# Designing a minibinder for a bacterial DUF1285 domain-containing protein

Target sequence: MPQDNVPARVWNYRLDTEGKLWHEGSVFDDPDILKFFMRKMELLPDGRCFALCQGEECYFEAEDTVYVVQSVQILPDRVVLHFQGDYQEDLDPKTLYVGKDNVLYCQVRGGSFAARFNRKPYLELAQLIEYDAEAKRYFLALRGQRFVISGI

Starting binder: MLTDDEIYDRLRDYIEFQKELAAESGETREDRIEEERRFMERSRRRYDRDYNGSGNSFRAVMERKKRRAERRAA

Co-folded model of the target and the binder:
């Protein structure tokens, strides 16, 4: 039996570009479970995304990124990113970049993962983004500082 | 908030429930995976419009910020 070589407790999930979690064609929408996965996700050396839950191995494959910003909360001195299941991190503005296909990204989980911005959050964040005509660079203005956005 | 044990129980219950629904409907695993693939394709097209289309796409918003800054510097 092929399953004798693969533990029965191995689960495969997919993350779509909206940040929804899919298992075998069904959307998995429990916010507490989503937050758990966002907190526990680890990047394996082979590039696979992994989380362990009570001995069950969960693997995640993303259409683009595992972390998808759902909304942005702008405060005077920081920006709070809200992810799936309302997992939260402060934006590190030094990590903002524009990747291929003009998608806005940042780094999360201490730099281990890229996060992509959906339409709503990038429009919200754009309130802080300006263009420096002399330097010919876009930047995020926060805390009286300018944080250059790379890749554009 | 929830312990790892509570999460585990919810995950197992949800997966078993989904298996029961699929068995009752006669829908195959292959059918579900194909629908997921179609959804992913639609989502990719929507995001392309959001970033590269006209109006309030990311590209359009950033271009307007650039043009405004260039006029102020002129």
């Amino acid at each position: 039996m092929p399953q004798d070589n693969v533990p029965a407790r191995v689960w495969n999930y997919r993350l779509d570009t909206e940040g929804k979690l899919w298992h075998e064609g069904s959307v998995f929408d429990d916010p507490d479970i989503l937050k758990f996965f966002m907190r526990k996700m680890e990047l394996l050396p082979d590039g696979r995304c992994f989380a362990l839950c009570q001995g069950e191995e969960c693997y995640f494959e993303a259409e683009d990124t595992v972390y998808v910003v759902q909304s942005v909360q702008i405060l005077p001195d920081r920006v709070v990113l809200h992810f799936q299941g309302d997992y939260q991190e402060d934006l590190d503005p030094k990590t903002l970049y524009v990747g291929k296909d003009n998608v806005l990204y940042c780094q999360v989980r201490g730099g281990s993962f890229a996060a992509r911005f959906n339409r709503k959050p990038y429009l919200e964040l754009a309130q802080l983004i300006e263009y420096d005509a002399e330097a010919k660079r876009y930047f995020l203005a926060l805390r009286g500082q300018r944080f250059v956005i790379s890749g554009i | 908030m929830l312990t790892d044990d509570e999460i585990y129980d919810r995950l197992r219950d949800y997966i078993e429930f989904q298996k029961e629904l699929a068995a009752e409907s006669g829908e195959t695993r292959e059918d579900r995976i194909e629908e997921e693939r179609r959804f992913m394709e639609r989502s990719r097209r929507r995001y392309d419009r959001d970033y590269n289309g006209s109006g309030n796409s990311f590209r359009a918003v950033m271009e307007r910020k650039k043009r405004r800054a260039e006029r102020r510097a002129a």

All structures and binding effects here are computed predictions, and none is an experimental measurement.

## K19P + R59L + K66P

What happens with prolines in binder helices 1 and 3, plus a leucine in helix 3?

Result: The variant ranks far worse, with no reliable binding pose. Originally, K19 has no stable contact, R59 grazes target N102, and K66 rests on target Y131. The prolines may disrupt their helices, but no change is isolated.

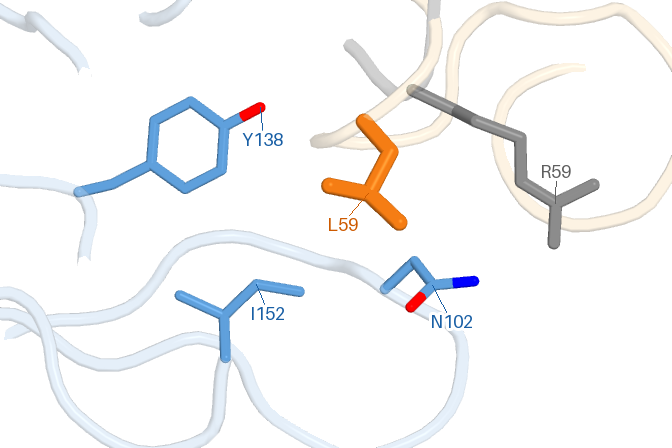
R59L near target N102, Y138 and I152, with the old side chain gray, the new one orange and target residues blue. Each close-up shows one of several predicted models, with close polar atoms joined by dashes; the description keeps to bonds found in a majority of the models.

## R10H + E36Y + N52L

How does the binder respond to replacing these polar residues in helices 1 and 2?

Result: It underperforms badly in silico and cannot be placed confidently. In the incumbent, still the starting design, R10 pairs with target D30 and D32, E36 pairs with target R14, and N52 hydrogen-bonds to target D101 and N102. Giving up these matches together probably costs too much.

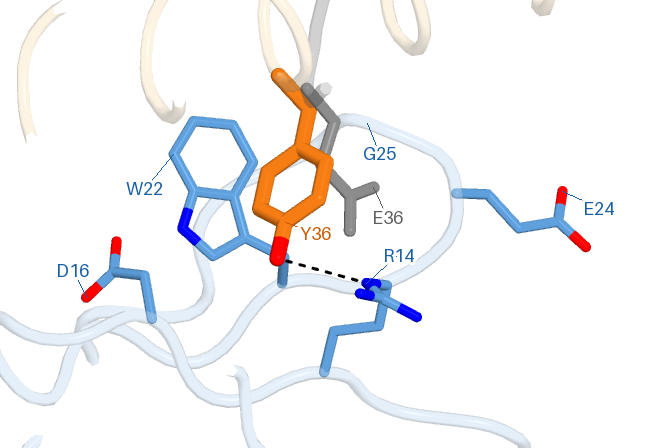
E36Y with target R14, D16, W22, E24 and G25.

## D5Q

Does a longer, neutral side chain early in helix 1 matter?

Result: Predicted affinity is essentially unchanged, so D5 stays. Glutamine keeps the hydrogen bond to target Q54 and adds packing against it, suggesting that this contact needs no charge.

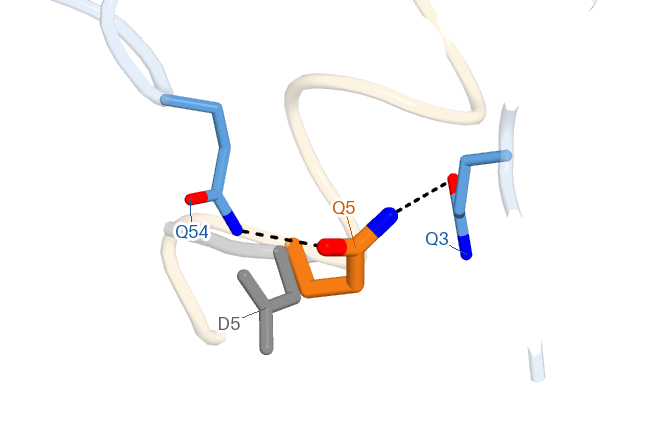
D5Q with target Q3 and Q54.

## E70G

What if this helix 3 side chain is removed?

Result: The variant ranks level with the incumbent, which stands. E70 only brushes target Y131 and A133, so glycine probably has little to lose. Elsewhere, binder D4 gains a salt bridge to target K40, while binder D50 loses one to target R119.

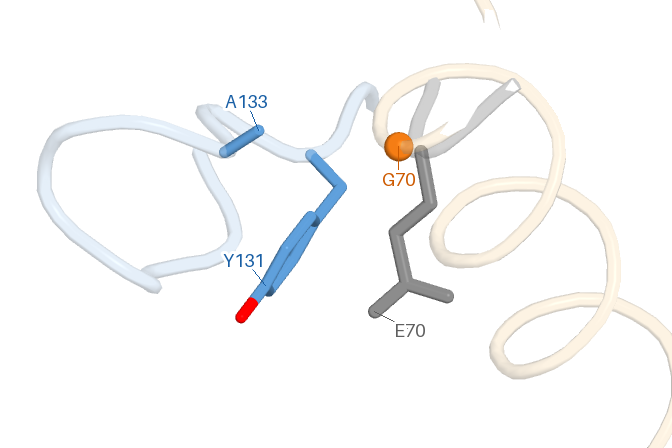
E70G beside target Y131 and A133.

## Y14F + E36Y + R46L

How do more hydrophobic residues fare in helices 1 and 2?

Result: The variant is inferior by the score. F14 packs on target S26, V27 and F28 but lacks the hydroxyl that bonded to V27's backbone. Y36 trades the salt bridge with target R14 for a hydrogen bond and packing, and loses target G25. L46 gives up the salt bridge to target E18. Any of these losses could contribute.

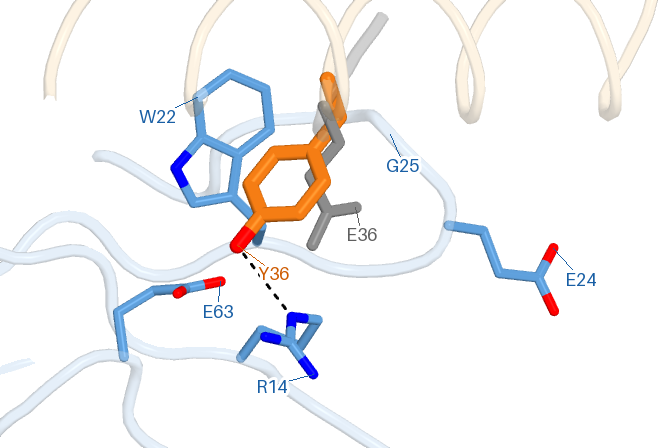
E36Y among target R14, W22, E24, G25 and E63.

## E70V

Does a branched hydrophobic residue make a difference in helix 3?

Result: The ranking hardly moves, and E70 is kept. Valine, like glutamate, merely skims target Y131 and A133. Together with the glycine variant, this suggests a peripheral position.

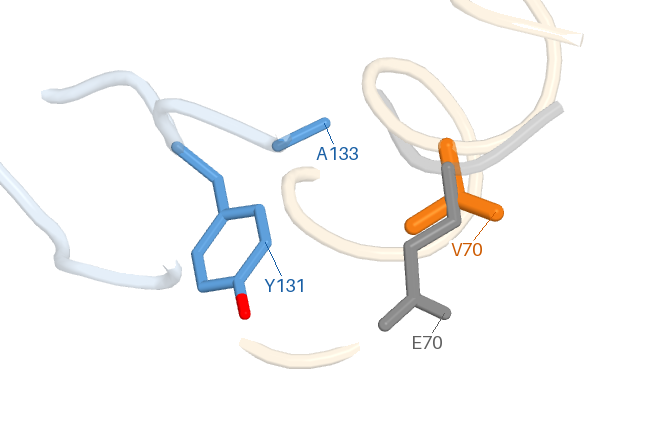
E70V beside target Y131 and A133.

## R29A + Y51D + K66S

What follows from shortening side chains in helices 2 and 3?

Result: The variant ranks far worse, and its placement is uncertain. In the incumbent, Y51 packs against target N102, V103, L104 and Y122 and bonds to the backbones of L104 and F117. Aspartate seems ill-suited to that partly hydrophobic site. However, R29's salt bridge to target E24 and K66's packing on target Y131 are also at stake.

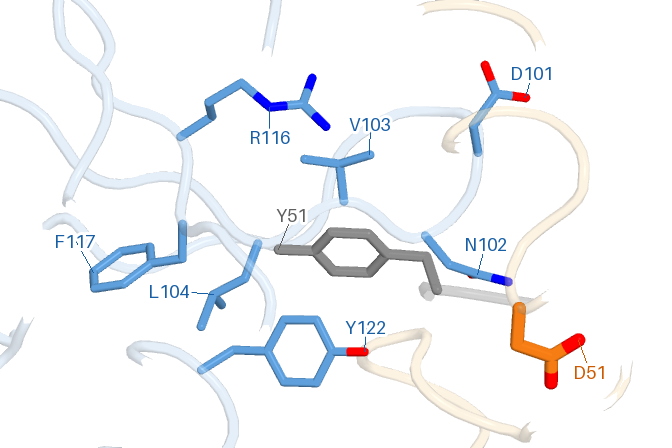
Y51D, laid onto the earlier design's pose, with target D101, N102, V103, L104, R116, F117 and Y122.

## L11A

What does trimming a hydrophobic contact in helix 1 do?

Result: Predicted affinity increases greatly, and this variant becomes the incumbent. Leucine packs on target F28, I33 and F37, whereas alanine retains only I33. Meanwhile, binder D4 gains salt bridges to target R39 and K40, and D5's backbone bonds to target Q54, although binder L2 loses target D32. The smaller side chain may let the helix settle more favorably against the target.

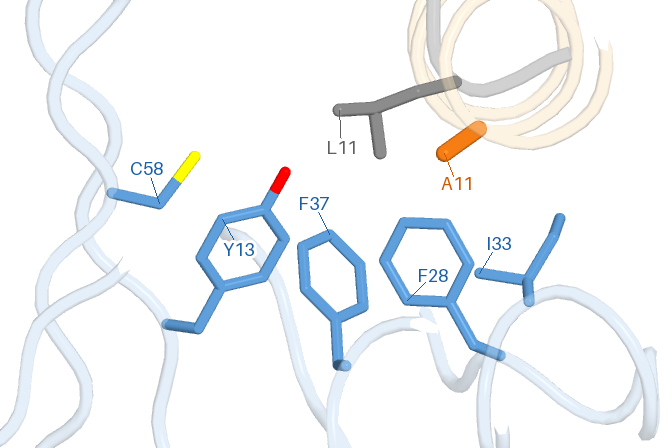
L11A with target Y13, F28, I33, F37 and C58.

## Y8F

What is the effect of removing this hydroxyl in helix 1?

Result: The variant underperforms the new incumbent in silico. Both rings pack against target F36, F37, C53, Q54 and C58, but only tyrosine hydrogen-bonds to target W11 and E56. Since the ring packing survives, those bonds are the likely difference.

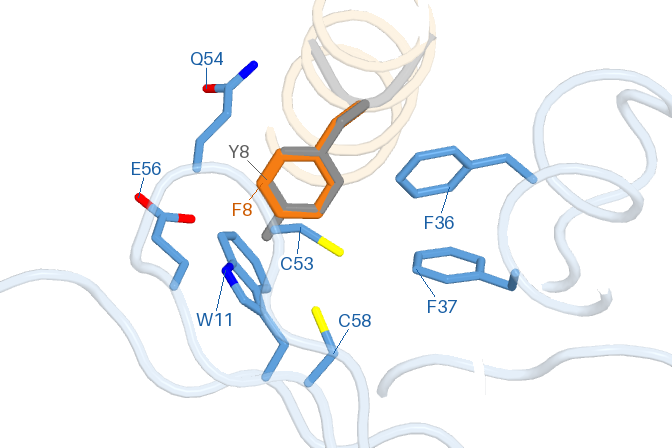
Y8F among target W11, F36, F37, C53, Q54, E56 and C58.

## E36Q

What if this helix 2 residue keeps its length but loses its charge?

Result: The two designs rank about equally, so E36 remains. Both residues pack on target W22 and G25 and bond to G25's backbone. The current incumbent shows no salt bridge from E36 to target R14, which may explain why the charge is dispensable.

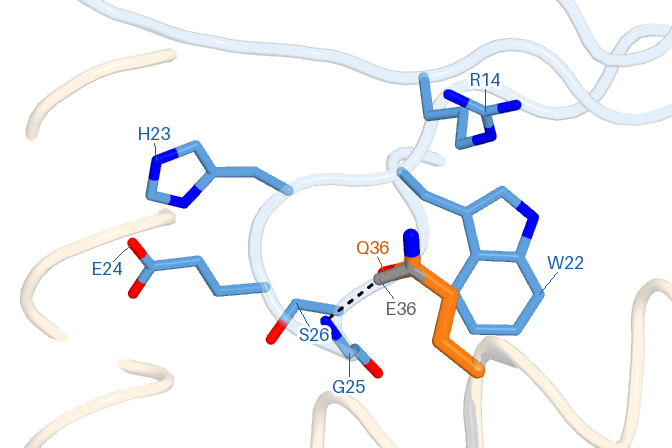
E36Q with target R14, W22, H23, E24, G25 and S26.

## R12K

Does the choice of positive side chain matter here in helix 1?

Result: Predicted affinity holds steady, and the incumbent stays. Lysine reproduces arginine's packing on target W11, hydrogen bond to Q54 and salt bridge to E56. A long, positive side chain appears sufficient.

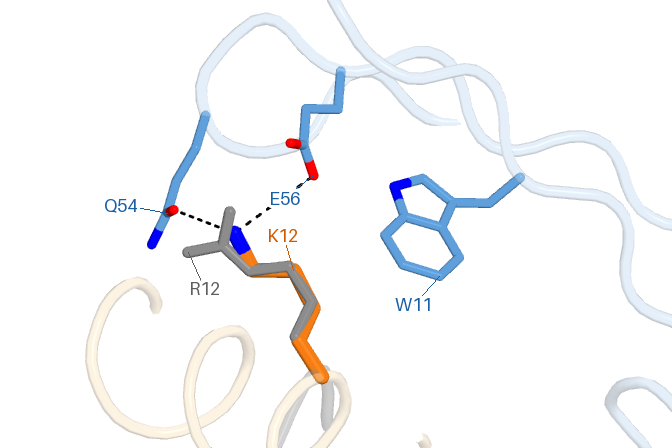
R12K with target W11, Q54 and E56.

## R10K

How does the same swap fare two residues earlier?

Result: The variant is comparable by the score and is not adopted. Lysine preserves the salt bridges to target D30 and D32 and adds packing on target I33. This acidic patch seems to accept either basic residue.

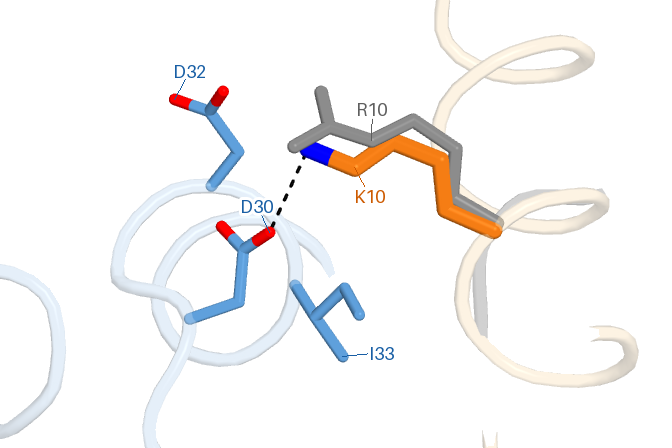
R10K with target D30, D32 and I33.

## E36D + N56S + E70W

What about shorter residues in helix 2 and the following loop, with a bulky one in helix 3?

Result: Predicted affinity decreases sharply. D36 still packs on target W22 but loses both the packing and the backbone bond at target G25. S56 bonds to target R119, as N56's backbone did, and W70 only grazes target Y131 and A133. Insufficient reach at position 36 is a plausible cause, though the changes are not separated.

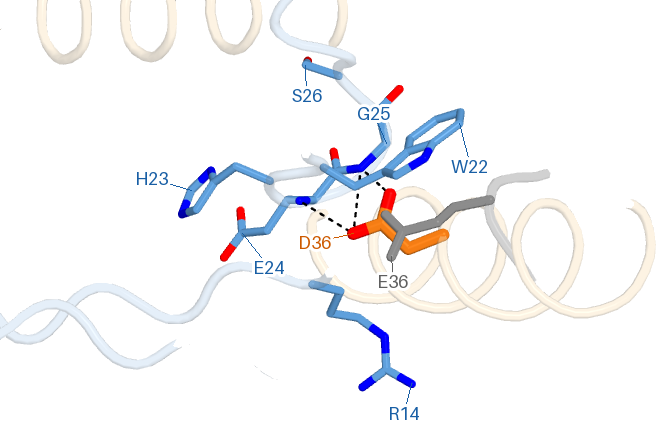
E36D with target R14, W22, H23, E24, G25 and S26.

## K66L

How does leucine alone compare with lysine in helix 3?

Result: The variant ranks worse. Lysine packs on target Y131, whereas leucine makes no lasting contact. Binder F58 gains packing on target I129 and I152, but binder D50 and Y51 lose bonds to target R119, Y122 and L104. Leucine may be too short to hold this end of the interface in place.

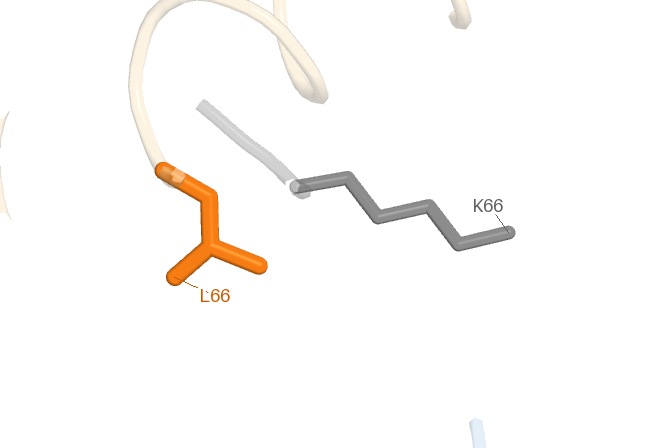
K66L, with the old binder laid onto the new pose and no target residue close enough to draw.

## Y14F + F58L + K66L

What happens when that leucine accompanies changes to aromatic residues in helices 1 and 3?

Result: The combination is inferior by the score. F14 again lacks the bond to target V27's backbone, and L66 again misses target Y131. L58 keeps target Y122 and picks up I152 but loses V98 and L104. Because K66L underperforms alone, the cost of the other changes is unclear.

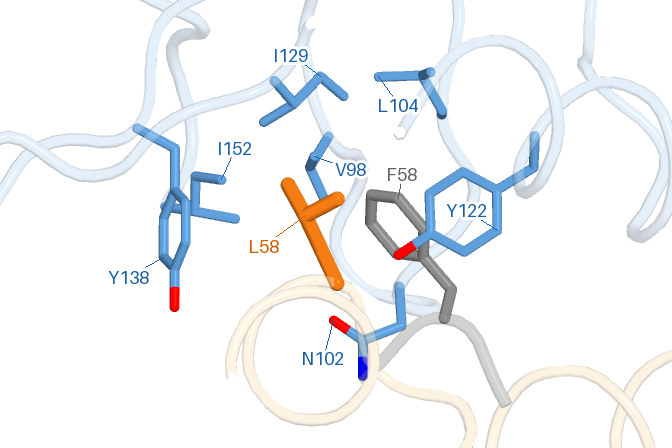
F58L among target V98, N102, L104, Y122, I129, Y138 and I152.

## I7L + Y47S + K66R

What comes of making one change in each helix?

Result: The variant outperforms the incumbent in silico and replaces it. L7 keeps target D32 and F36 but loses I33, while binder A11 gains target F37. S47 exchanges tyrosine's packing on target T17, V103 and R116 for a hydrogen bond to R116. R66 packs on target Y138 as well as Y131, consistent with a benefit from longer reach. No single change can be credited.

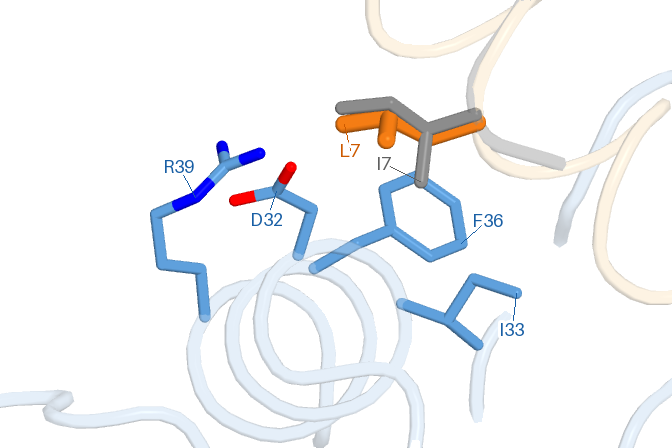
I7L with target D32, I33, F36 and R39.

## The resulting design

The best design carries I7L + L11A + Y47S + K66R. It ranks far better than the start, and its interface is predicted with confidence.

Final binder: MLTDDELYDRARDYIEFQKELAAESGETREDRIEEERRFMERSRRRSDRDYNGSGNSFRAVMERKRRRAERRAA

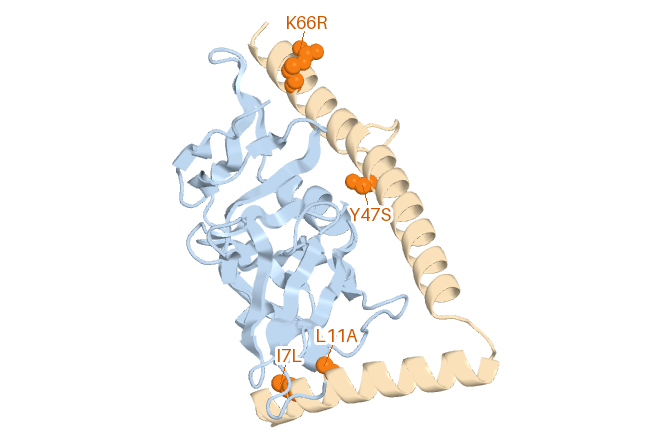
The final complex, with the target pale blue, the binder pale orange and side chains that differ from the start as orange spheres.

## What the predictions favor for this target

In binder helix 1, the clearest preferences are for alanine over leucine at 11, facing target I33 and F37, and for tyrosine at 8, which both packs and hydrogen-bonds. Arginine or lysine suits positions 10 and 12, opposite target D30 and E56.

In helix 2, glutamate or glutamine at 36 reaches target W22 and G25. Position 66 in helix 3 appears to favor a long, basic side chain against target Y131. Binder Y14, Y51 and F58 also carry the modelled interface and look worth keeping aromatic, with the tyrosine hydroxyls intact, though none is changed alone. Positions 5 and 70 tolerate the single changes tried.

The predictions argue against phenylalanine at 8 and leucine at 11 or 66. Less directly, they discourage helical prolines, aspartate at 36 or 51, and removing several polar contacts at once.